# Designing an antibody against serine acetyltransferase

The target is serine acetyltransferase from *Bacteroides caccae*: MPLNTSIGEGLYLGHHGPVVINQGAVIGANCNIAQNVTIGMENRGLRKGCPAIGDKVLIGAGAVVVGKVSIGDDVMIAPNAFVNCNVPSHTVVFGNPCILKHRDHATEGYIK

The starting antibody Fv, numbered sequentially along each chain: VH: QVQLLESGAVLARPGTSVKISCKASGFTFNFRNMHWVKQRPGQGLEWIGGNDAQEGKIMYDPKFQGRVTITADTSTSTVFMELSSLRSEDTAVYYCARLSPVSPGYWGQGTLVTVSS VL: DIQMTQSPSSLSASVGDRVTITCKASQDIDNELSWYQQKPEKAPKSLIYYASHLADGVPSRFSGSGSGTDYTLTISSLQPEDFATYYCLQLYSTPLTFGGGTKVEIK

Co-folded model of the target and the binder:
């Protein structure tokens, strides 16, 4: 993980395995990031830039979050999801291309 | 609970400076989501400046160019705004706010700055 | 810079009325729009974020809709506590810009 990455308190990395996080990314508090996750930069187009990730975000194994996107609070990103769009708070995200579903308490049971 | 607590009201003379503070509690402080907003008496809301979460740097409305400085102390979870060369039209309430396109906004109680000769 | 044109600037309504307030952006803002309520001498209060998502604790009579450049705040049945000034805010790019506000008054 690059030295300049901004990460809030309470990050949980519960598994061994590579996690790639671009130094320009912002990650909030109480996030849970599984193995083989990529949080990456986009260098071209309307989404040029790095992700900004809120509080209480679960990022499942193998998921990819890329580009200038905002991820809200209380968001569950399913394993192997490809996220290149904004995700409002209280959302479950899955698939490639990703599908967003509203879910109150989306991270309940996964983040304390 | 999320709370933004601003410093108290200020009476200042024209040509001087004022520095006001905004202390965050109840959530993880993230300077990249913090902004300052001005409201003159009887008028609407006007953005002054703040950290652009996507680019990670402080941006200012050109109207305040050269007169406003926004800083933070992460160890105390506090954001500051300093406004210099005060004029009568700077008389207003100044709000700090945590703003995000994907989450609800949170606002301080406002700091009244009165500029009078 | 993105201009936000909010209308109407004021309206008079009765308790129970359906109220609609609109904001038009000078360019596509990709649903990065919030709605706020402000009562006299109080800080703004978040109602809607990301165009259509209801903030916690906000009554379900409030709703937001729209996309692209055109956005709407609706109060389905106006209550006495809803007489206030309403603002939209685009959060798509700096400088962040507010609509001019809509004052909702009792008829």
């Amino acid at each position: 993980m690059p030295l300049n990455t901004s990460i809030g308190e309470g990050l949980y990395l519960g598994h061994h395995g590579p996690v790639v996080i671009n130094q320009g990314a912002v990650i909030g508090a109480n996030c849970n990031i599984a193995q083989n996750v990529t949080i990456g930069m986009e260098n071209r187009g309307l989404r040029k830039g790095c992700p900004a990730i809120g509080d209480k975000v679960l990022i499942g194994a193998g998921a990819v979050v890329v580009g200038k996107v905002s991820i809200g609070d209380d968001v569950m990103i399913a394993p192997n999801a490809f996220v290149n769009c904004n995700v409002p708070s209280h959302t479950v995200v899955f698939g490639n291309p990703c599908i967003l579903k509203h879910r109150d308490h989306a991270t309940e049971g996964y983040i304390k | 609970q999320v709370q933004l607590l601003e410093s108290g009201a200020v009476l200042a003379r024209p040509g001087t400076s004022v520095k006001i503070s905004c202390k965050a509690s109840g959530f993880t402080f993230n300077f990249r989501n913090m902004h300052w907003v001005k409201q003159r008496p009887g008028q609407g809301l006007e953005w002054i400046g703040g950290n652009d979460a996507q680019e990670g740097k402080i941006m200012y409305d050109p109207k305040f160019q050269g007169r406003v400085t926004i800083t933070a102390d992460t160890s105390t979870s506090t954001v500051f705004m300093e406004l210099s060369s005060l004029r009568s039209e700077d008389t207003a309430v100044y709000y700090c706010a945590r703003l995000s396109p994907v989450s609800p906004g949170y606002w301080g109680q406002g700091t009244l700055v009165t500029v009078s000769s | 810079d993105i201009q936000m044109t909010q209308s109407p600037s004021s309206l008079s309504a009765s308790v129970g009325d359906r109220v609609t307030i609109t904001c038009k952006a000078s360019q596509d803002i990709d649903n990065e729009l919030s709605w706020y309520q402000q009562k006299p001498e109080k800080a703004p209060k978040s109602l809607i974020y990301y165009a259509s998502h209801l903030a916690d604790g906000v009554p379900s009579r409030f709703s937001g809709s729209g996309s692209g450049t055109d956005y709407t705040l609706t109060i389905s049945s106006l209550q006495p506590e809803d007489f206030a000034t309403y603002y939209c805010l685009q959060l798509y790019s700096t400088p962040l810009t507010f609509g001019g506000g809509t004052k909702v008054e009792i008829k």

All structures and effects here are computed predictions, with no experimental confirmation.

## Heavy Q to Y at position 54

Would this variant hurt the starting design's grip on the target?

Prediction: Yes, it would weaken binding greatly. Heavy Q54, in CDR-H2, rests against target K68 and hydrogen-bonds to S70 and the V69 backbone. Tyrosine may be too bulky here, though the variant's placement is uncertain. The starting design remains the current lead.

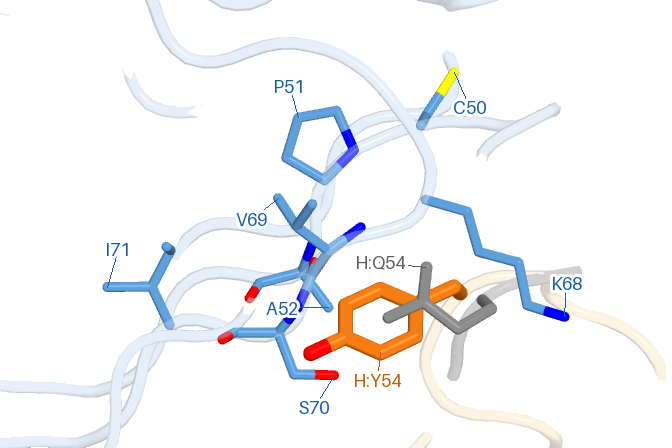
Heavy Q (gray) to Y (orange) at position 54, overlaid on the earlier pose, with target residues including K68, V69 and S70 in blue. These views use one predicted model apiece and draw its polar contacts as dashes; a bond that most other predictions lack is treated as absent in the text.

## Heavy Q to V at position 54, light D to L at position 56

Is this variant going to bind the target worse?

Prediction: Yes, far worse, with no reliable placement. Valine cannot make glutamine's side-chain hydrogen bonds. Light D56, in CDR-L2, only grazes target H90, so the heavy edit is the likelier cause. Neither is kept.

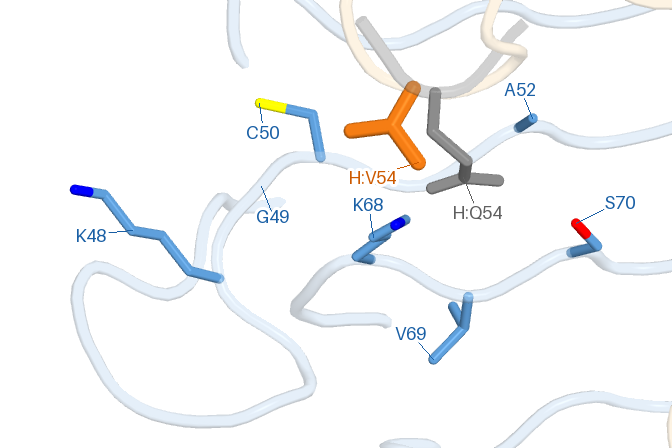
Heavy Q to V at position 54, near target K68, V69 and S70.

## Light E to N at position 32, light D to V at position 56

True or false: these edits would cost the binder some binding.

Prediction: False; binding is retained. In CDR-L1, asparagine preserves glutamate's hydrogen bond to target N86, suggesting that charge is dispensable there. Valine gives up only the faint touch on target H90. The current lead stands.

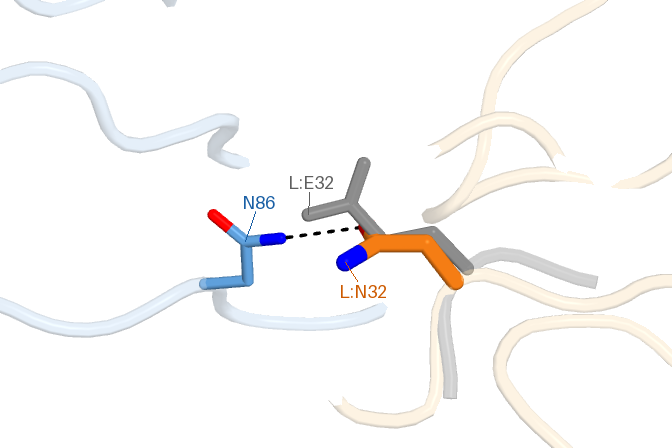
Light E to N at position 32, beside target N86.

## Heavy Q to S at position 54

Does this edit favour or disfavour binding?

Prediction: It strongly disfavours binding, and is dropped. The variant finds no dependable pose. Serine is polar, but probably too short to reach both target S70 and the V69 backbone.

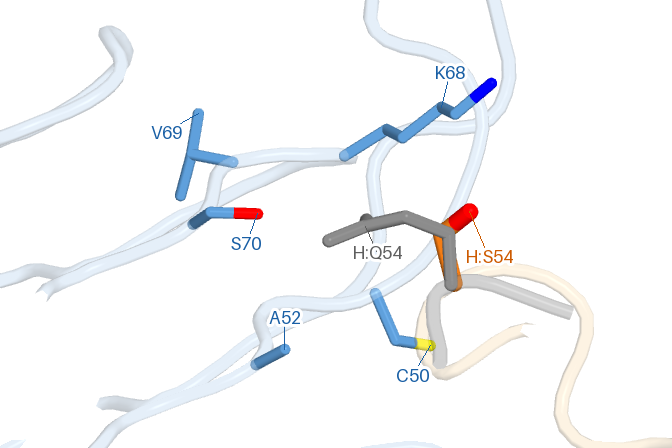
Heavy Q to S at position 54, near target K68, V69 and S70.

## Heavy T to S at position 28, heavy G to R at position 56

Would this variant loosen the binder's grip?

Prediction: No, it would improve it. In CDR-H1, threonine's packing against target A29 gives way to a serine hydrogen bond with target N30. In CDR-H2, where glycine has no lasting contact, arginine bonds to the target's Q23 backbone and lies against G24 and V26. Either edit could be responsible, and both enter the current lead.

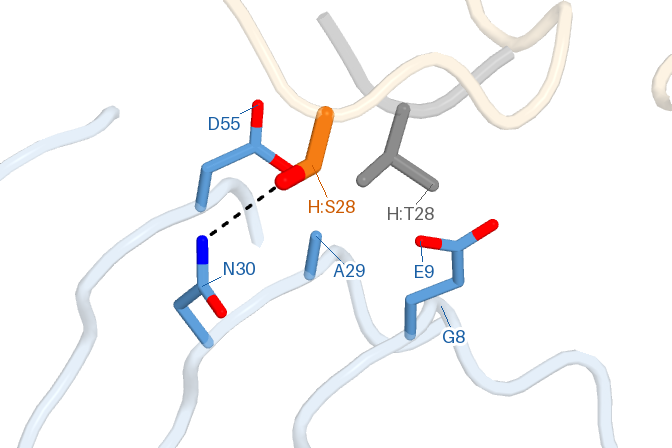
Heavy T to S at position 28, near target A29, N30 and D55.

## Heavy Q to E at position 54, heavy R to Y at position 98

Will this variant bind worse than the current lead?

Prediction: Yes, far worse, and its position is unresolved. Glutamate lacks the amide hydrogens that glutamine can donate to a backbone carbonyl. Tyrosine lacks the charge behind the salt bridges from heavy R98, in CDR-H3, to target D55 and D73. Either loss could matter; both edits are discarded.

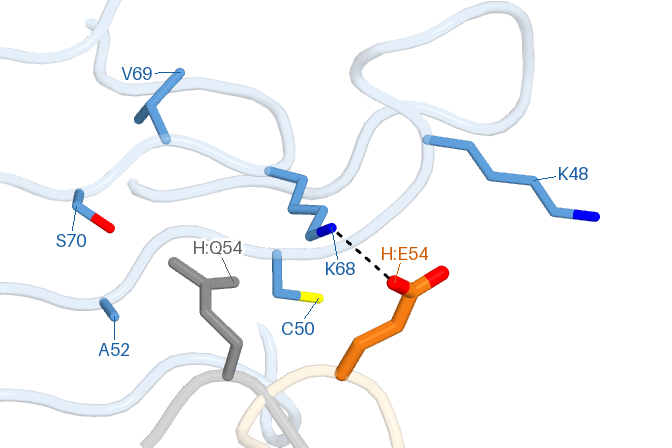
Heavy Q to E at position 54, near target K68, V69 and S70.

## Heavy S to T at position 28, heavy Q to L at position 54

True or false: this pair would sacrifice binding.

Prediction: True, much binding is lost. Threonine trades the bond to target N30 for packing against A29 again. Leucine still meets target K68 but cannot bond to V69 or S70, suggesting that packing alone is insufficient. Heavy R56 also leaves target G24. The current lead stays.

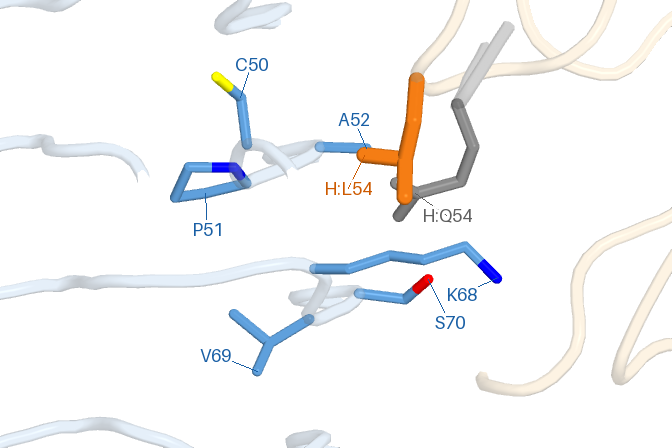
Heavy Q to L at position 54, near target K68, V69 and S70.

## Heavy R to L at position 56, light D to E at position 30

Do these edits work for or against binding?

Prediction: They work against it, and are set aside. Leucine loses arginine's contacts with target Q23, G24 and V26. In CDR-L1, glutamate keeps aspartate's salt bridge to target R47. That points toward the heavy edit, although neither is tested alone.

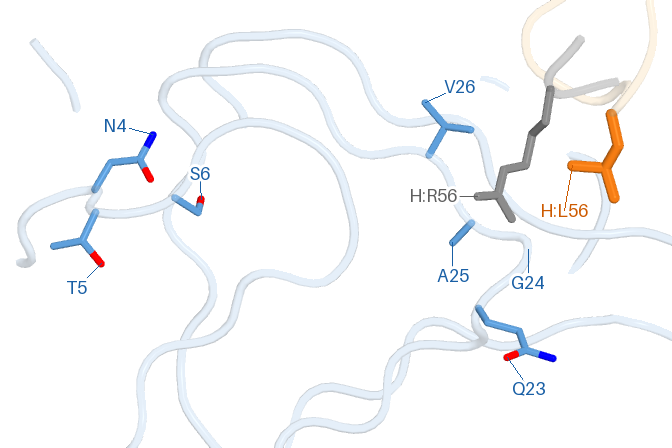
Heavy R to L at position 56, near target Q23, G24 and V26.

## Light Y to W at position 50

Would this variant hurt the hold on the target?

Prediction: Yes, it would weaken binding. Both aromatic side chains lie against target N86 and P88 from CDR-L2, so the contacts do not explain the loss. The larger ring may fit less well. Tyrosine stays.

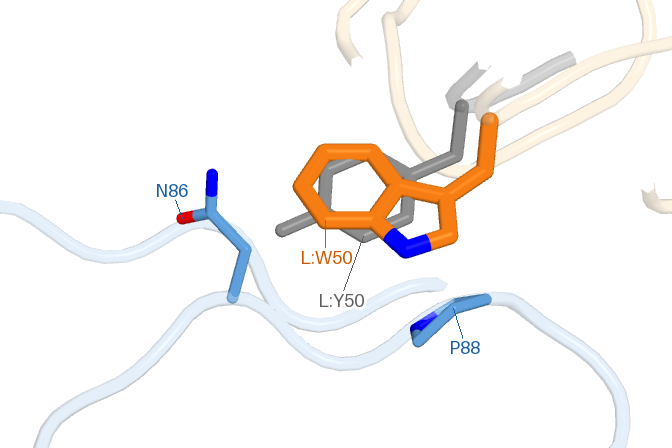
Light Y to W at position 50, beside target N86 and P88.

## Heavy Q to A at position 54, heavy R to I at position 98

Is this variant going to be a poorer binder?

Prediction: Yes, poorer. Alanine touches target K68 but forfeits the hydrogen bonds to V69 and S70, while isoleucine abandons the salt bridges to target D55 and D73. The contacts leave unexplained why this fares less badly than serine at heavy 54 alone. Neither edit is kept.

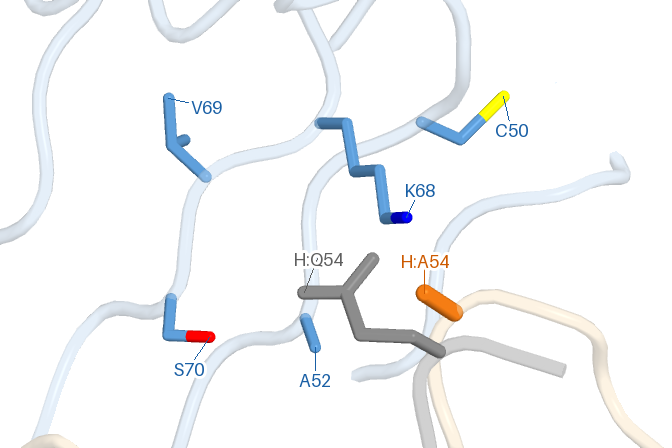
Heavy Q to A at position 54, near target K68, V69 and S70.

## Light H to G at position 53

True or false: this edit would cost some binding.

Prediction: False; binding holds about level. This CDR-L2 position loses its contact with target P88, while heavy R32 gains a hydrogen bond to target S6. The histidine contact may be minor, or its loss offset. The current lead is unchanged.

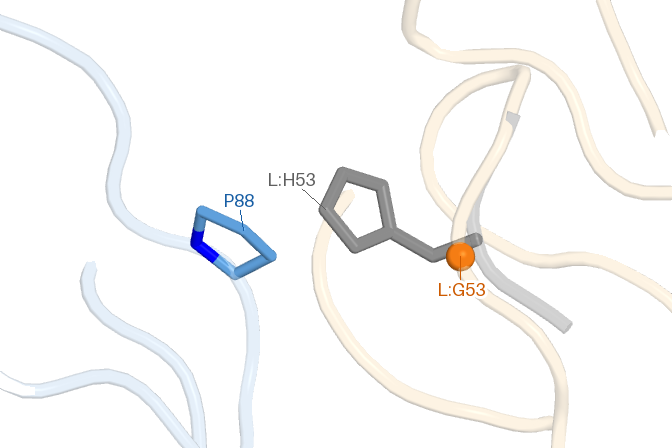
Light H to G at position 53, beside target P88.

## Heavy N to L at position 30, light Y to D at position 50

Does this pair favour or disfavour binding?

Prediction: It sharply disfavours binding, leaving the pose in doubt. Heavy N30, in CDR-H1, only brushes target G28 and A29, whereas light Y50 covers target N86 and P88. Swapping that ring for a small charged group is the likelier problem. Both edits are dropped.

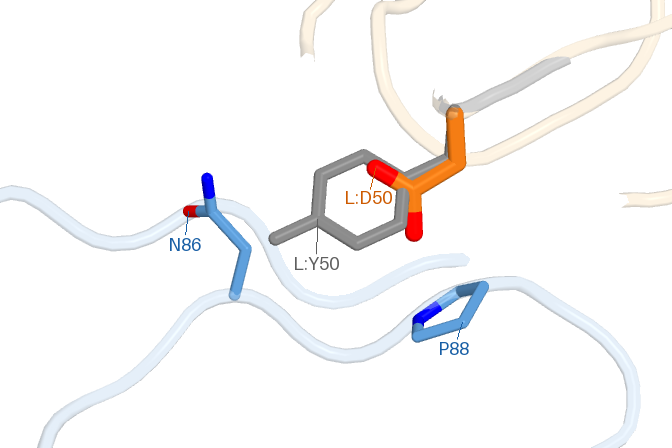
Light Y to D at position 50, overlaid on the earlier pose, near target N86 and P88.

## Heavy Q to H at position 54

Would this variant weaken the binder's grip?

Prediction: No, it would strengthen it. Histidine keeps the target K68 contact and S70 hydrogen bond, bonds to the backbone of C50 instead of V69, and nestles against A52 and V69. Its compact polar ring seems to combine hydrogen bonding with fuller packing. Heavy S28 also gains contact with target G28 and a backbone hydrogen bond to D55. This becomes the current lead.

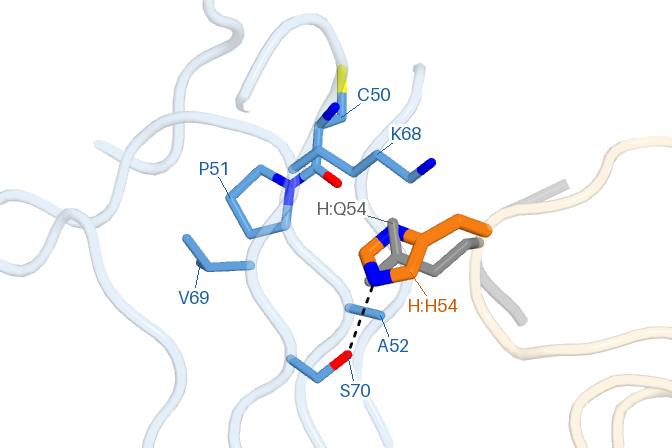
Heavy Q to H at position 54, among target C50, A52, K68, V69 and S70.

## Heavy R to G at position 56, heavy P to N at position 101

Is this variant going to bind less well?

Prediction: No, better. Returning to glycine removes arginine's hydrogen bond, now to the target's G24 backbone. In CDR-H3, proline only skims target S70, while asparagine's amide hydrogen-bonds to it. That bond plausibly helps, though the edits are not separated. The current lead takes both, so arginine at heavy 56 appears dispensable.

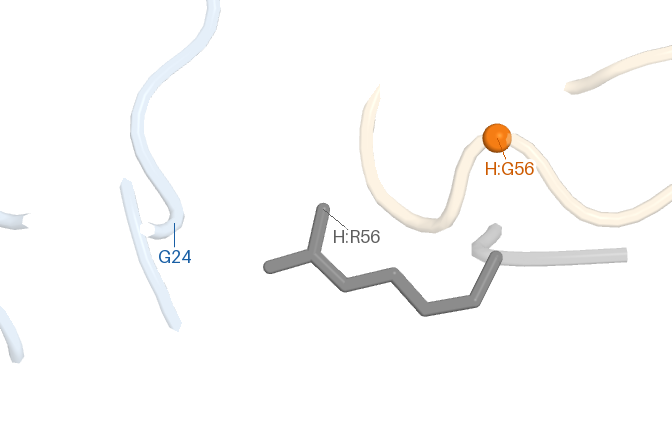
Heavy R to G at position 56, near target G24.

## Light E to L at position 32, light Y to N at position 50

True or false: these edits would reduce binding.

Prediction: True, binding falls. Both new residues merely graze target N86, losing glutamate's hydrogen bond and tyrosine's packing against N86 and P88. Heavy S28 loses target G28 and D55, and heavy R32 leaves target V26. New bonds from heavy N30 and R32 to target D55, and contact between light D28 and target L46, apparently fail to compensate. The current lead stands.

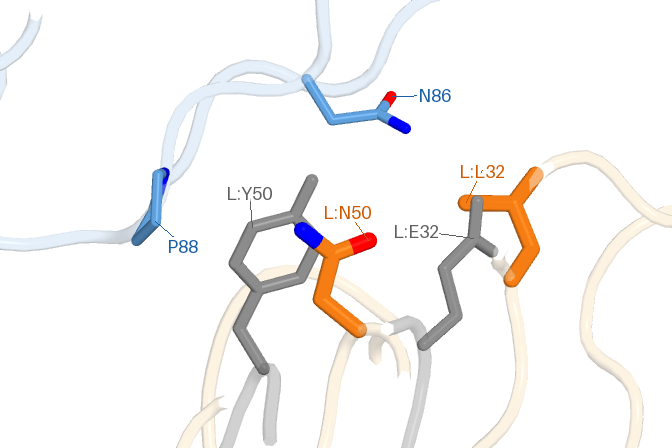
Light Y to N at position 50 and E to L at position 32, near target N86 and P88.

## Heavy S to V at position 28, heavy H to S at position 54

Do these edits help or hinder binding?

Prediction: They hinder it severely, and no trustworthy pose emerges. Valine puts a branched, nonpolar group where serine fits against target G28 and A29. Serine at heavy 54 probably cannot span target C50 and S70 as histidine does, consistent with its earlier showing alone. Neither is kept.

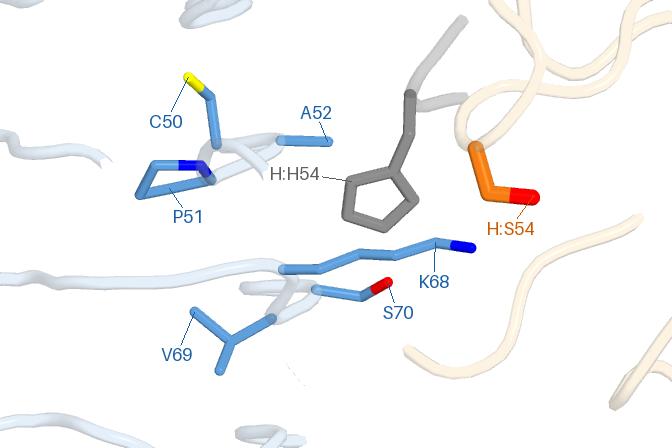
Heavy H to S at position 54, overlaid on the earlier pose, near target C50, K68 and S70.

## Heavy H to N at position 54

Would this variant hurt the grip on the target?

Prediction: Yes, it would weaken binding. Asparagine retains the target K68 contact and S70 hydrogen bond but loses C50, A52 and V69, presumably because it fills less space. A new salt bridge from heavy E55 to target K68 does not seem enough to compensate. Histidine stays.

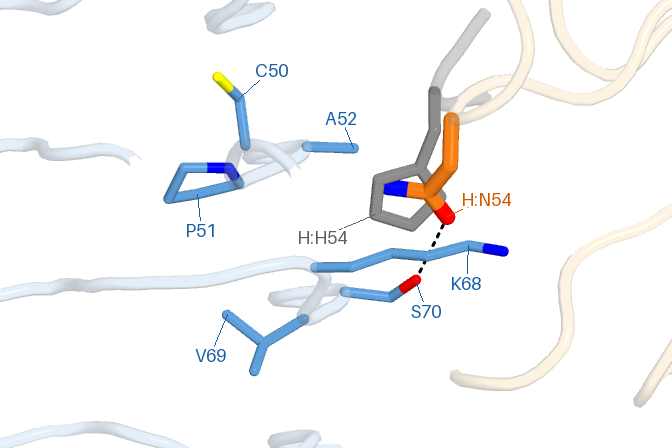
Heavy H to N at position 54, near target C50, A52, K68 and S70.

## Heavy S to F at position 103

Will this variant bind worse than the current lead?

Prediction: Yes, far worse. This CDR-H3 serine hydrogen-bonds to target S89; phenylalanine makes no lasting contact. The binder shifts, perhaps to accommodate the ring, so heavy S28 loses target G28 and D55, and heavy R98 loses its bridge to target D73. The edit is discarded.

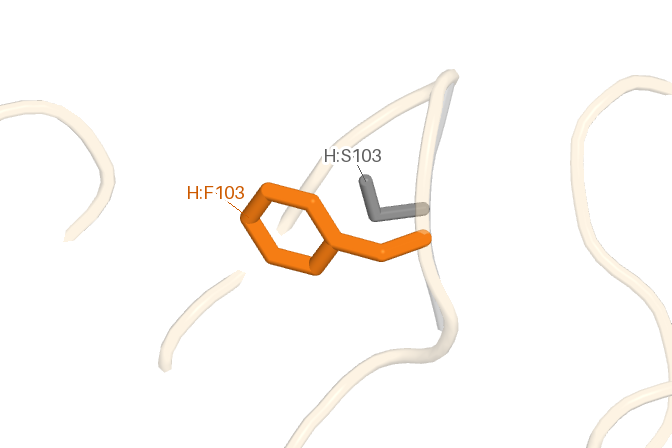
Heavy S to F at position 103, with the old binder overlaid on the new pose and no target residue close enough to draw.

## What the target wants

The best design, predicted to bind far better than the start and with a confidently modelled interface, carries three heavy edits: T to S at position 28, Q to H at position 54 and P to N at position 101.

Its sequence: VH: QVQLLESGAVLARPGTSVKISCKASGFSFNFRNMHWVKQRPGQGLEWIGGNDAHEGKIMYDPKFQGRVTITADTSTSTVFMELSSLRSEDTAVYYCARLSNVSPGYWGQGTLVTVSS VL: DIQMTQSPSSLSASVGDRVTITCKASQDIDNELSWYQQKPEKAPKSLIYYASHLADGVPSRFSGSGSGTDYTLTISSLQPEDFATYYCLQLYSTPLTFGGGTKVEIK

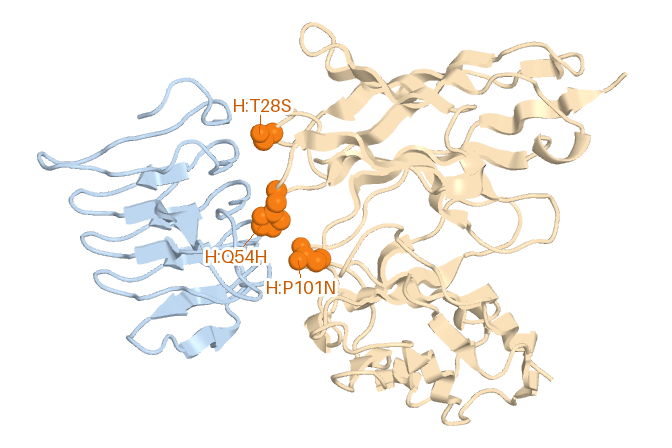
The whole final complex, with the target pale blue, the binder pale orange and changed side chains as orange spheres.

The predictions favour histidine at heavy 54, packing against target A52, K68 and V69 while hydrogen-bonding to C50 and S70. Glutamine comes next; variants with smaller, nonpolar, acidic or bulkier residues all fare worse. Heavy S28 near target D55 and heavy N101 bonding to target S70 also look suitable, though each arrives with another edit.

In CDR-H3, the predictions favour keeping a small polar residue at heavy 103 for target S89 and, less certainly, a positive charge at heavy 98 for target D73. Heavy V102, never varied, lies against target S70, G72, V87 and P88 and bonds to S89 through its backbone.

On the light chain, they favour tyrosine at 50 against target N86 and P88, and a hydrogen-bonding side chain at 32. Light D30 pairs with target R47, while light 53 and 56 appear tolerant. The clearest edits to avoid are replacing heavy H54 or light Y50, and adding a bulky ring at heavy 103.